# Side-chain swaps in a nanobody against a DUF2247 family protein

The target is a DUF2247 family protein from Pseudomonas citronellolis.

Target sequence: MVLDGGFCFSEAPWLGWGDIAYGLEHGFLSPVGVVEYAVEGLSAESPVEEYELACMTGDDASDVRECVGRLAASSAQDIEEAKKSWIFLIFLWVFNNKNKYRDPLGVLRSCMRILIIQSLLLL

Starting nanobody, numbered sequentially along its chain: QVQLVESGGGLVQAGGSLRLSCAASGSISNIIARGWYRQAPGKQRELVAAIFSDGSTLYADSVKGRFTISRDNAKNTVYLQMNSLKPGDTAVYYCNLIMRGGFSASHYWGQGTQVTVSS

Folding the sequences together gives this model.
């Protein structure tokens, strides 16, 4: 399940680039969603690299991943806090859109399995 | 569709000034930001300056205090005033426009205008 970048920006203002990199790696955000997130956060106080990210398209998937990697490397990464943030966003997304799912609890179980299985497989 | 046309480039002696213009035409709405990039031969393209919809500005460290971005919303035009030019400012300058389009951003680029600073 892929969440909208604008949703992530509006509902989770505490996210750092390490959290965004985690979501991108685990398929909770697409490269397009990352660009959307960057556009929503853009201001005159943004680092130049964030402006450059906001100028990319979803067709620049490898460039997006590389840029996010550089942005994430400048801050400490806490994998457990990243997981909590994505669990929150997934729950909130499904709750807000439960009428759009035939089986909302089934969708949640699938997302939680991704978080658990990928952690065991990717170290 | 949106078209961007740069003008004002040319050859200038070190210490001189130039003013670049970027006129936008077409279906323009929900502008997030407009900017100037440059690319010198053998180098990567880099952001020079940007102006946001609220009028706030962002500059690369290499041009702060020398370059000024401004706009004329009535003409859909942004300007880059370049003062105290150095040979290192020699590059092709591209303007760019970012618009919010529904769930994604739309990005537009000009064809570029050459700036050459002689010593």

All structures and binding effects here are predictions from modelled interfaces, not measurements.

## Design 1: I32M and F103L

Together, I32M and F103L leave the binder's predicted hold on the target about as it was. In CDR1, Ile32 rests against the target's Val39, whereas methionine only brushes Val39, Glu40 and Leu42. In CDR3, Phe103 grazes the target's Glu36, while leucine settles against both Val32 and Glu36.

Elsewhere, the binder's Ala105 loses contact with Val39, and its His107 loses a hydrogen bond to the backbone of the target's Ala54. Gains and losses may simply cancel. The starting sequence remains the baseline.

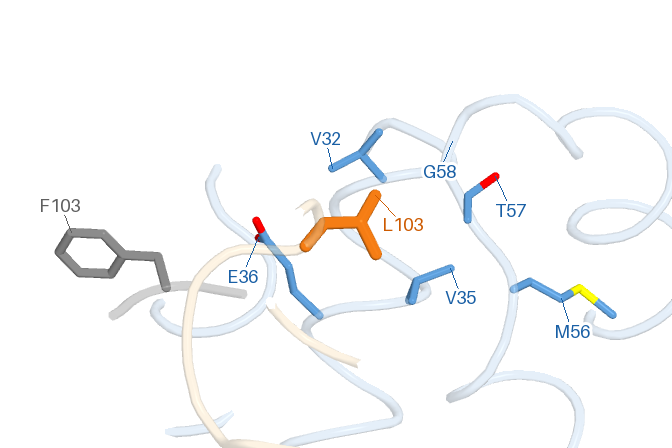
F103L near the target's Val32, Val35 and Glu36, with the old binder laid onto the new pose, the old side chain gray, the new one orange and target residues blue. Only one of the repeated predictions is pictured each time, with dashes for its possible hydrogen bonds; only those that persist from model to model count as bonds in the text.

## Design 2: F103G and S104R

Swap in F103G and S104R, and the model gives a stronger binder. Both CDR3 positions start out just touching the target's Glu36. Afterwards, Gly103 makes no lasting contact, and Arg104 lightly meets Val32 and Glu36.

A positive charge near Glu36 could help, as could a more flexible loop, but no salt bridge appears and these faint contacts do not explain the gain. Both swaps enter the baseline.

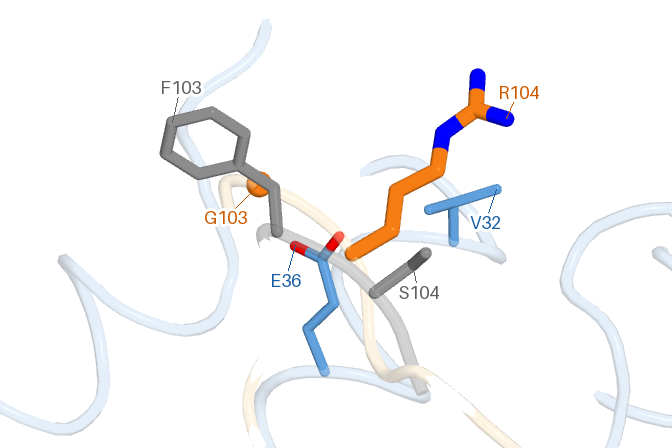
S104R and F103G beside the target's Val32 and Glu36.

## Design 3: F52E and L58F

F52E with L58F is expected to weaken binding greatly. In the baseline's CDR2, Phe52 lies across the target's Leu42, Ser43 and Ala44 and, like Leu58, presses on the target's Tyr51. The variant cannot be placed reliably, so its contacts are unknown.

Glutamate puts a charge where a broad, nonpolar ring was, a plausible cost, although L58F may contribute too. Neither swap is kept.

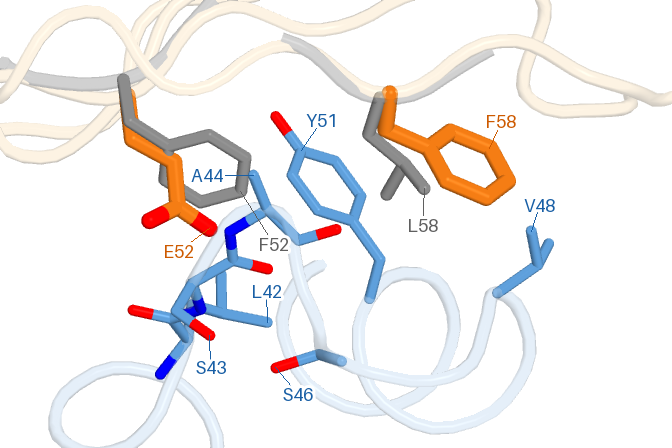
F52E and L58F laid onto the earlier pose, near the target's Leu42, Ala44, Val48 and Tyr51.

## Design 4: A33R and L58F

If the binder takes on A33R and L58F, its engagement with the target will likely be severely impaired. Ala33 in CDR1 and Leu58 both lean on the target's Tyr51, and the altered binder finds no convincing position.

Arginine is long and charged, and may not fit where a methyl group meets that ring. L58F also features in design 3, but never alone, so its share is unclear. The baseline stands.

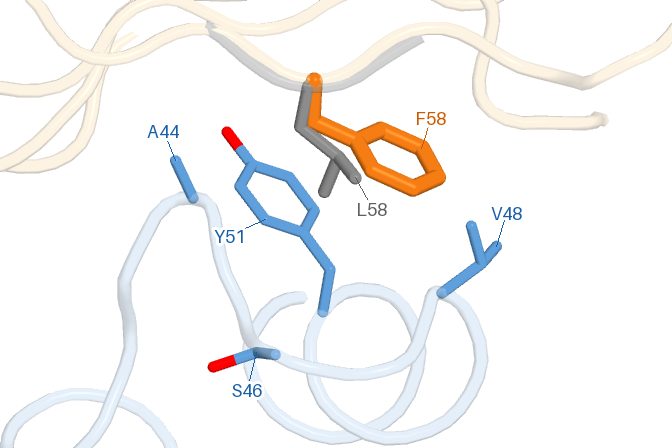
L58F laid onto the earlier pose, beside the target's Val48 and Tyr51.

## Design 5: L58V and R100K

Relative to the baseline, L58V and R100K make a far poorer predicted binder. Leu58 contacts the target's Tyr51, while Arg100 in CDR3 forms a salt bridge with the target's Glu40. No trustworthy pose emerges after the swaps.

Both changes look conservative. Yet valine has less reach than leucine, and lysine lacks the flat guanidinium group that lets arginine engage both oxygens of a carboxylate. Either could matter, and both are dropped.

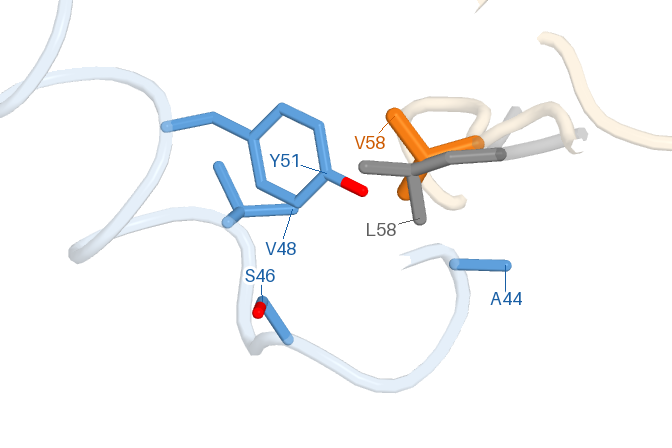
L58V near the target's Ala44, Val48 and Tyr51.

## Design 6: F52I and G103K

F52I with G103K is likely a setback. Gly103 has no stable target contact to lose, whereas Phe52 spans the target's Leu42 to Ala44 loop and Tyr51. The new complex is too uncertain to read.

Isoleucine is hydrophobic but branched, so it may cover that surface less well than a flat ring. Lysine could also restrict CDR3. The baseline is unchanged.

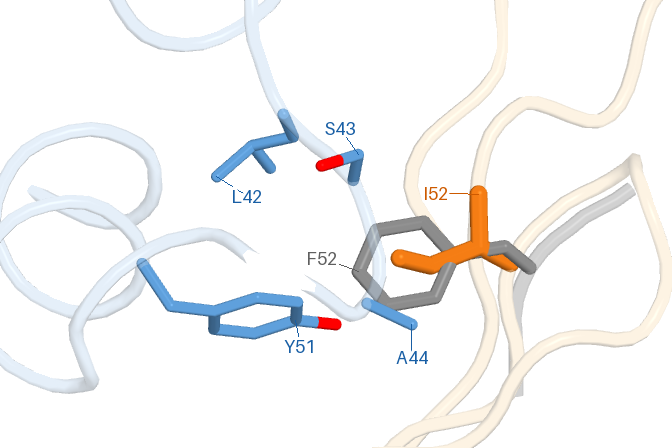
F52I laid onto the earlier pose, among the target's Leu42, Ser43, Ala44 and Tyr51.

## Design 7: L58H and G103N

L58H and G103N leave the modelled grip on the target much looser. Histidine brings a small, polar ring to the spot where Leu58 meets the target's Tyr51, and asparagine replaces a glycine that makes no regular contact.

Poorer packing or an altered loop might be responsible, but without a dependable pose the cause stays open. Neither swap goes forward.

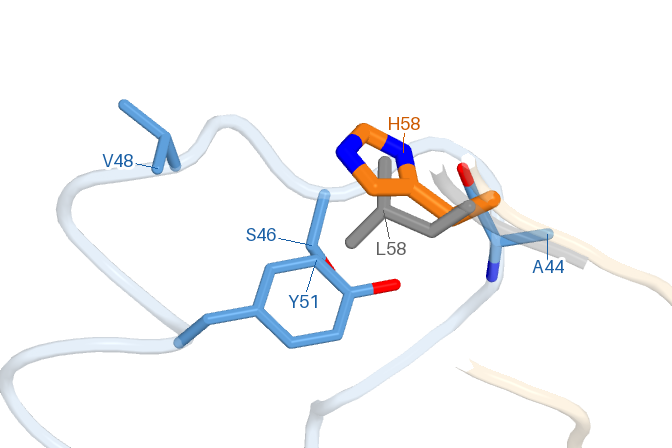
L58H beside the target's Val48 and Tyr51.

## Design 8: F52R and R104K

Swap in F52R and R104K, and the binder is predicted to end up weaker, with no clear placement on the target. R104K keeps the charge at a position that only skims the target's Val32 and Glu36.

F52R looks more disruptive, since it sets a flexible, charged chain on the uncharged patch that Phe52 covers, although the pair cannot be separated. The baseline keeps Phe52 and Arg104.

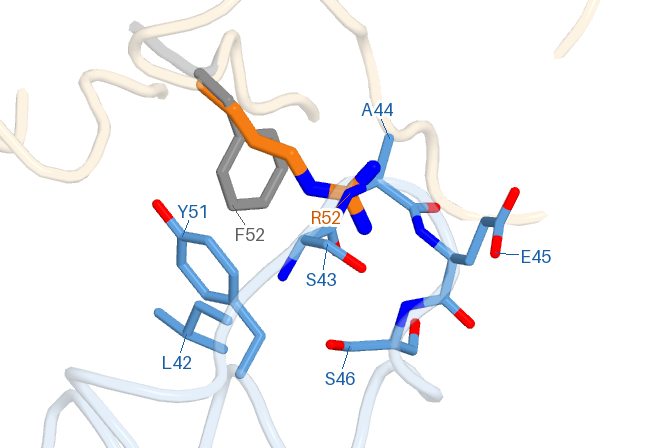
F52R laid onto the earlier pose, near the target's Leu42, Ser43, Ala44 and Tyr51.

## Design 9: F52L and L58Y

F52L with L58Y is expected to weaken binding sharply. Both original residues touch the target's Tyr51, and the model cannot settle on a pose once they change.

In effect, the aromatic ring moves from position 52 to 58, where it may be unable to cover the target's Leu42 to Ala44 loop. Every replacement of Phe52 so far accompanies a loss, so this result says little about Tyr58 itself. The pair is discarded.

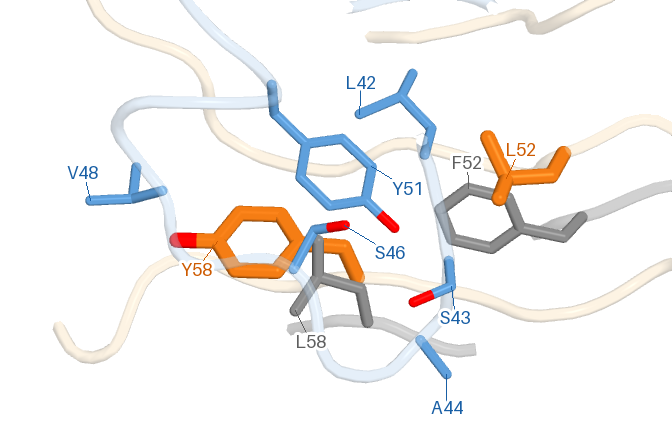
F52L and L58Y near the target's Leu42, Ala44, Val48 and Tyr51.

## Design 10: A50S and R104A

With A50S and R104A, the binder's engagement will likely be impaired. Ala50 in CDR2 sits against the target's Tyr51, and Arg104 lightly touches Val32 and Glu36. Where the variant binds is uncertain.

Serine adds a hydroxyl that may lack a partner beside the ring, while alanine at 104 removes a positive charge near an acidic residue. Either might cost something, and the baseline stays.

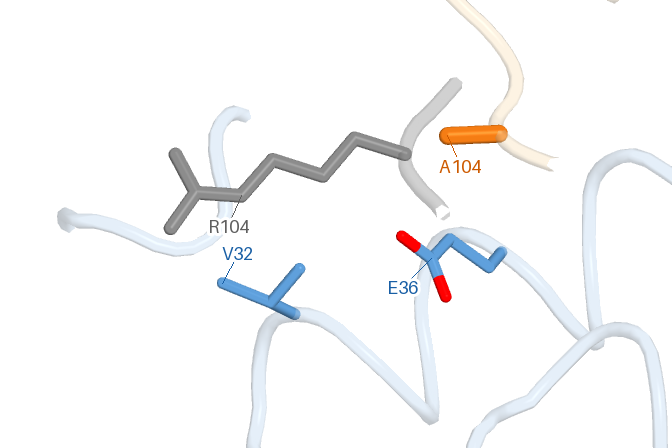
R104A laid onto the earlier pose, near the target's Val32 and Glu36.

## Design 11: S56A and R100H

Compared with the baseline, S56A and R100H give a poorer binder in the model, with no reliable pose. Ser56 in CDR2 only grazes the target's Ala44, but Arg100 supplies the salt bridge to Glu40.

Histidine is shorter and mostly uncharged at neutral pH, so it is unlikely to sustain that bridge. Along with design 5, this suggests that arginine matters here, though neither isolates it. Both swaps are set aside.

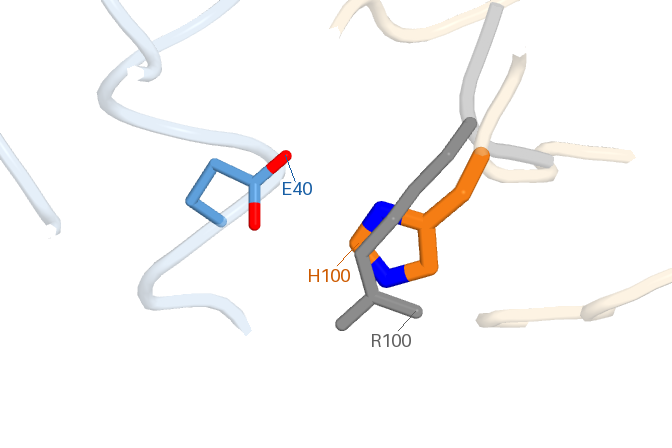
R100H beside the target's Glu40.

## Design 12: I32L and M99R

I32L with M99R is likely an improvement. In the current baseline, Ile32 only brushes the target's Val39, while leucine nestles against both Val39 and Leu42. In CDR3, Met99 has no consistent contact and arginine just reaches Val39. The binder's Ala105 loses its own contact with Val39.

Leucine branches farther from the backbone than isoleucine, which may suit this hydrophobic patch better, and methionine in design 1 only skims it. Arg99 may also contribute. Both swaps join the baseline.

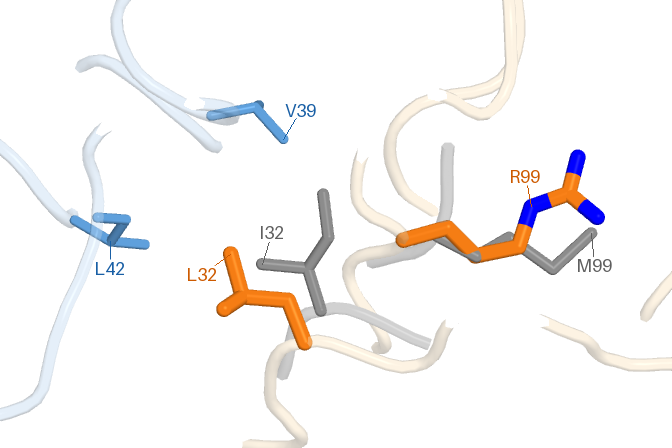
I32L and M99R near the target's Val39 and Leu42.

## Design 13: A33P and G103A

A33P and G103A leave the predicted hold far looser. Ala33 lies against the target's Tyr51, and Gly103 now faintly touches Glu36. The variant has no credible pose.

Proline removes a backbone hydrogen-bond donor and may distort the binder beside Tyr51, while alanine limits the turns available to CDR3. Neither is carried forward.

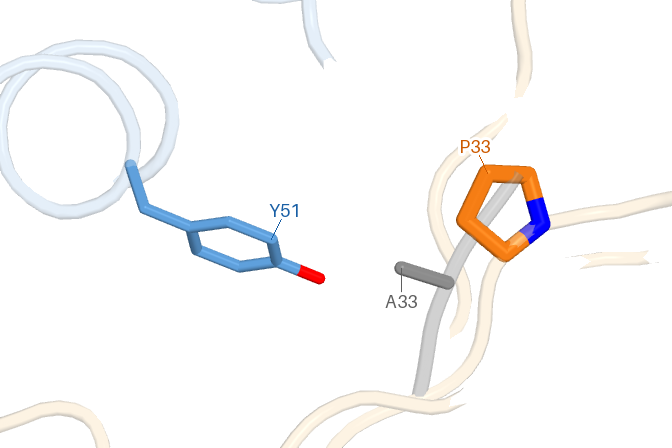
A33P next to the target's Tyr51.

## Design 14: F52R and L58I

Swap in F52R and L58I, and the computed result is a much weaker binder, again without a firm placement. In this baseline, Leu58 contacts the target's Val48 as well as Tyr51, and Phe52 still covers the neighbouring loop.

The loss exceeds that of design 8, which also has F52R. Isoleucine may fit poorly at 58, but both the accompanying swap and the baseline differ. The pair is left behind.

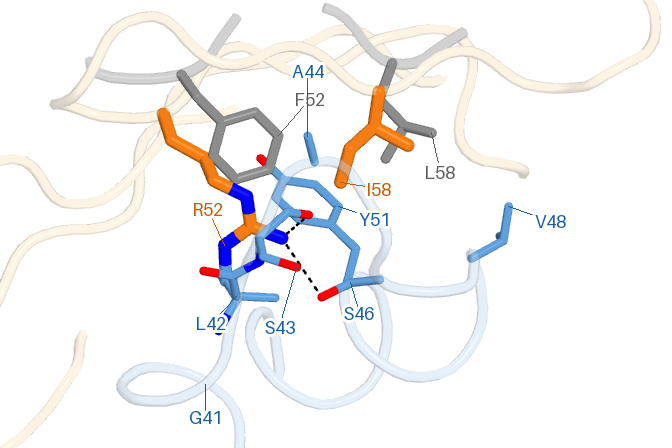
F52R and L58I near the target's Leu42, Ala44, Val48 and Tyr51.

## Design 15: L58Y and A105G

L58Y with A105G is expected to improve binding greatly. Tyr58 keeps leucine's contact with the target's Tyr51 but gives up Val48. Position 105 in CDR3 has no steady contact before or after.

Other contacts shift too. The binder's His107 gains a hydrogen bond to the backbone of the target's Cys55 and rests on Met56. The binder's Ala33 and Tyr37 leave Tyr51, and Tyr37 also leaves Cys55.

Tyrosine offers ring-to-ring packing, and glycine may let CDR3 settle differently, but neither can take sole credit. Unlike in design 9, Tyr58 here has Phe52 beside it, among other differences. Both swaps are kept.

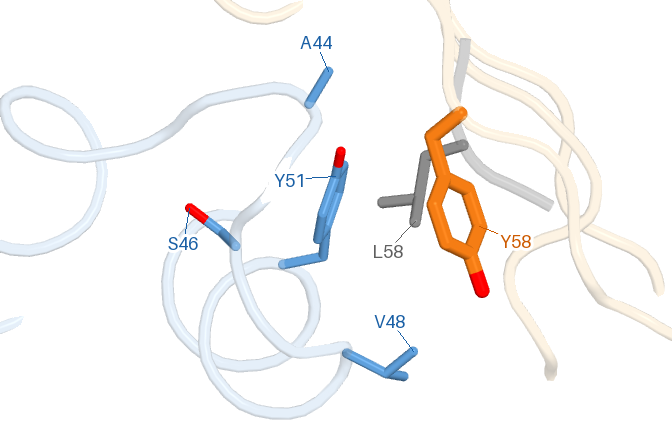
L58Y beside the target's Val48 and Tyr51.

## The resulting nanobody

Design 15 is the best overall, carrying I32L, L58Y, M99R, F103G, S104R and A105G. It is predicted to bind far better than the start, though its modelled interface is only moderately certain.

Final sequence: QVQLVESGGGLVQAGGSLRLSCAASGSISNILARGWYRQAPGKQRELVAAIFSDGSTYYADSVKGRFTISRDNAKNTVYLQMNSLKPGDTAVYYCNLIRRGGGRGSHYWGQGTQVTVSS

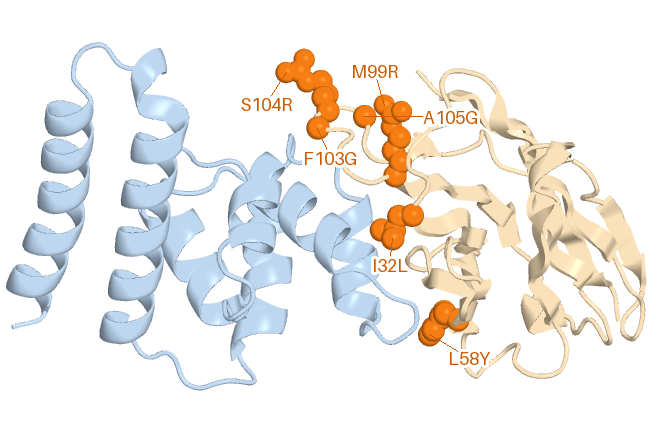
The whole final complex, with the target pale blue, the binder pale orange and the side chains that differ from the start as orange spheres.

## What this target wants from a binder

The predictions favor hydrophobic and aromatic cover for the target's Tyr51, supplied by the binder's Leu47, Phe52 and Tyr58. Phe52 also spans the target's Leu42 to Ala44 loop, and every design replacing it fares worse. The target's Val39 suits aliphatic partners, here the binder's Leu32 and Ile98.

Arginine is favored at binder position 100, where it forms a salt bridge and a backbone hydrogen bond with the target's Glu40. Around the target's Cys55, the binder's Ile98, His107 and framework Trp109 provide packing, and His107 adds a backbone hydrogen bond while reaching Met56 and Thr57. Glycines at 103 and 105 and arginines at 99 and 104 accompany predicted gains without forming firm contacts.

The predictions argue against replacing Phe52 or Arg100, putting arginine or proline at 33, or pairing a polar residue at 50 with loss of Arg104. Position 58 appears to depend on context, since only tyrosine, with Phe52 retained, features in a gain. Because every swap comes paired with another, these preferences remain inferences.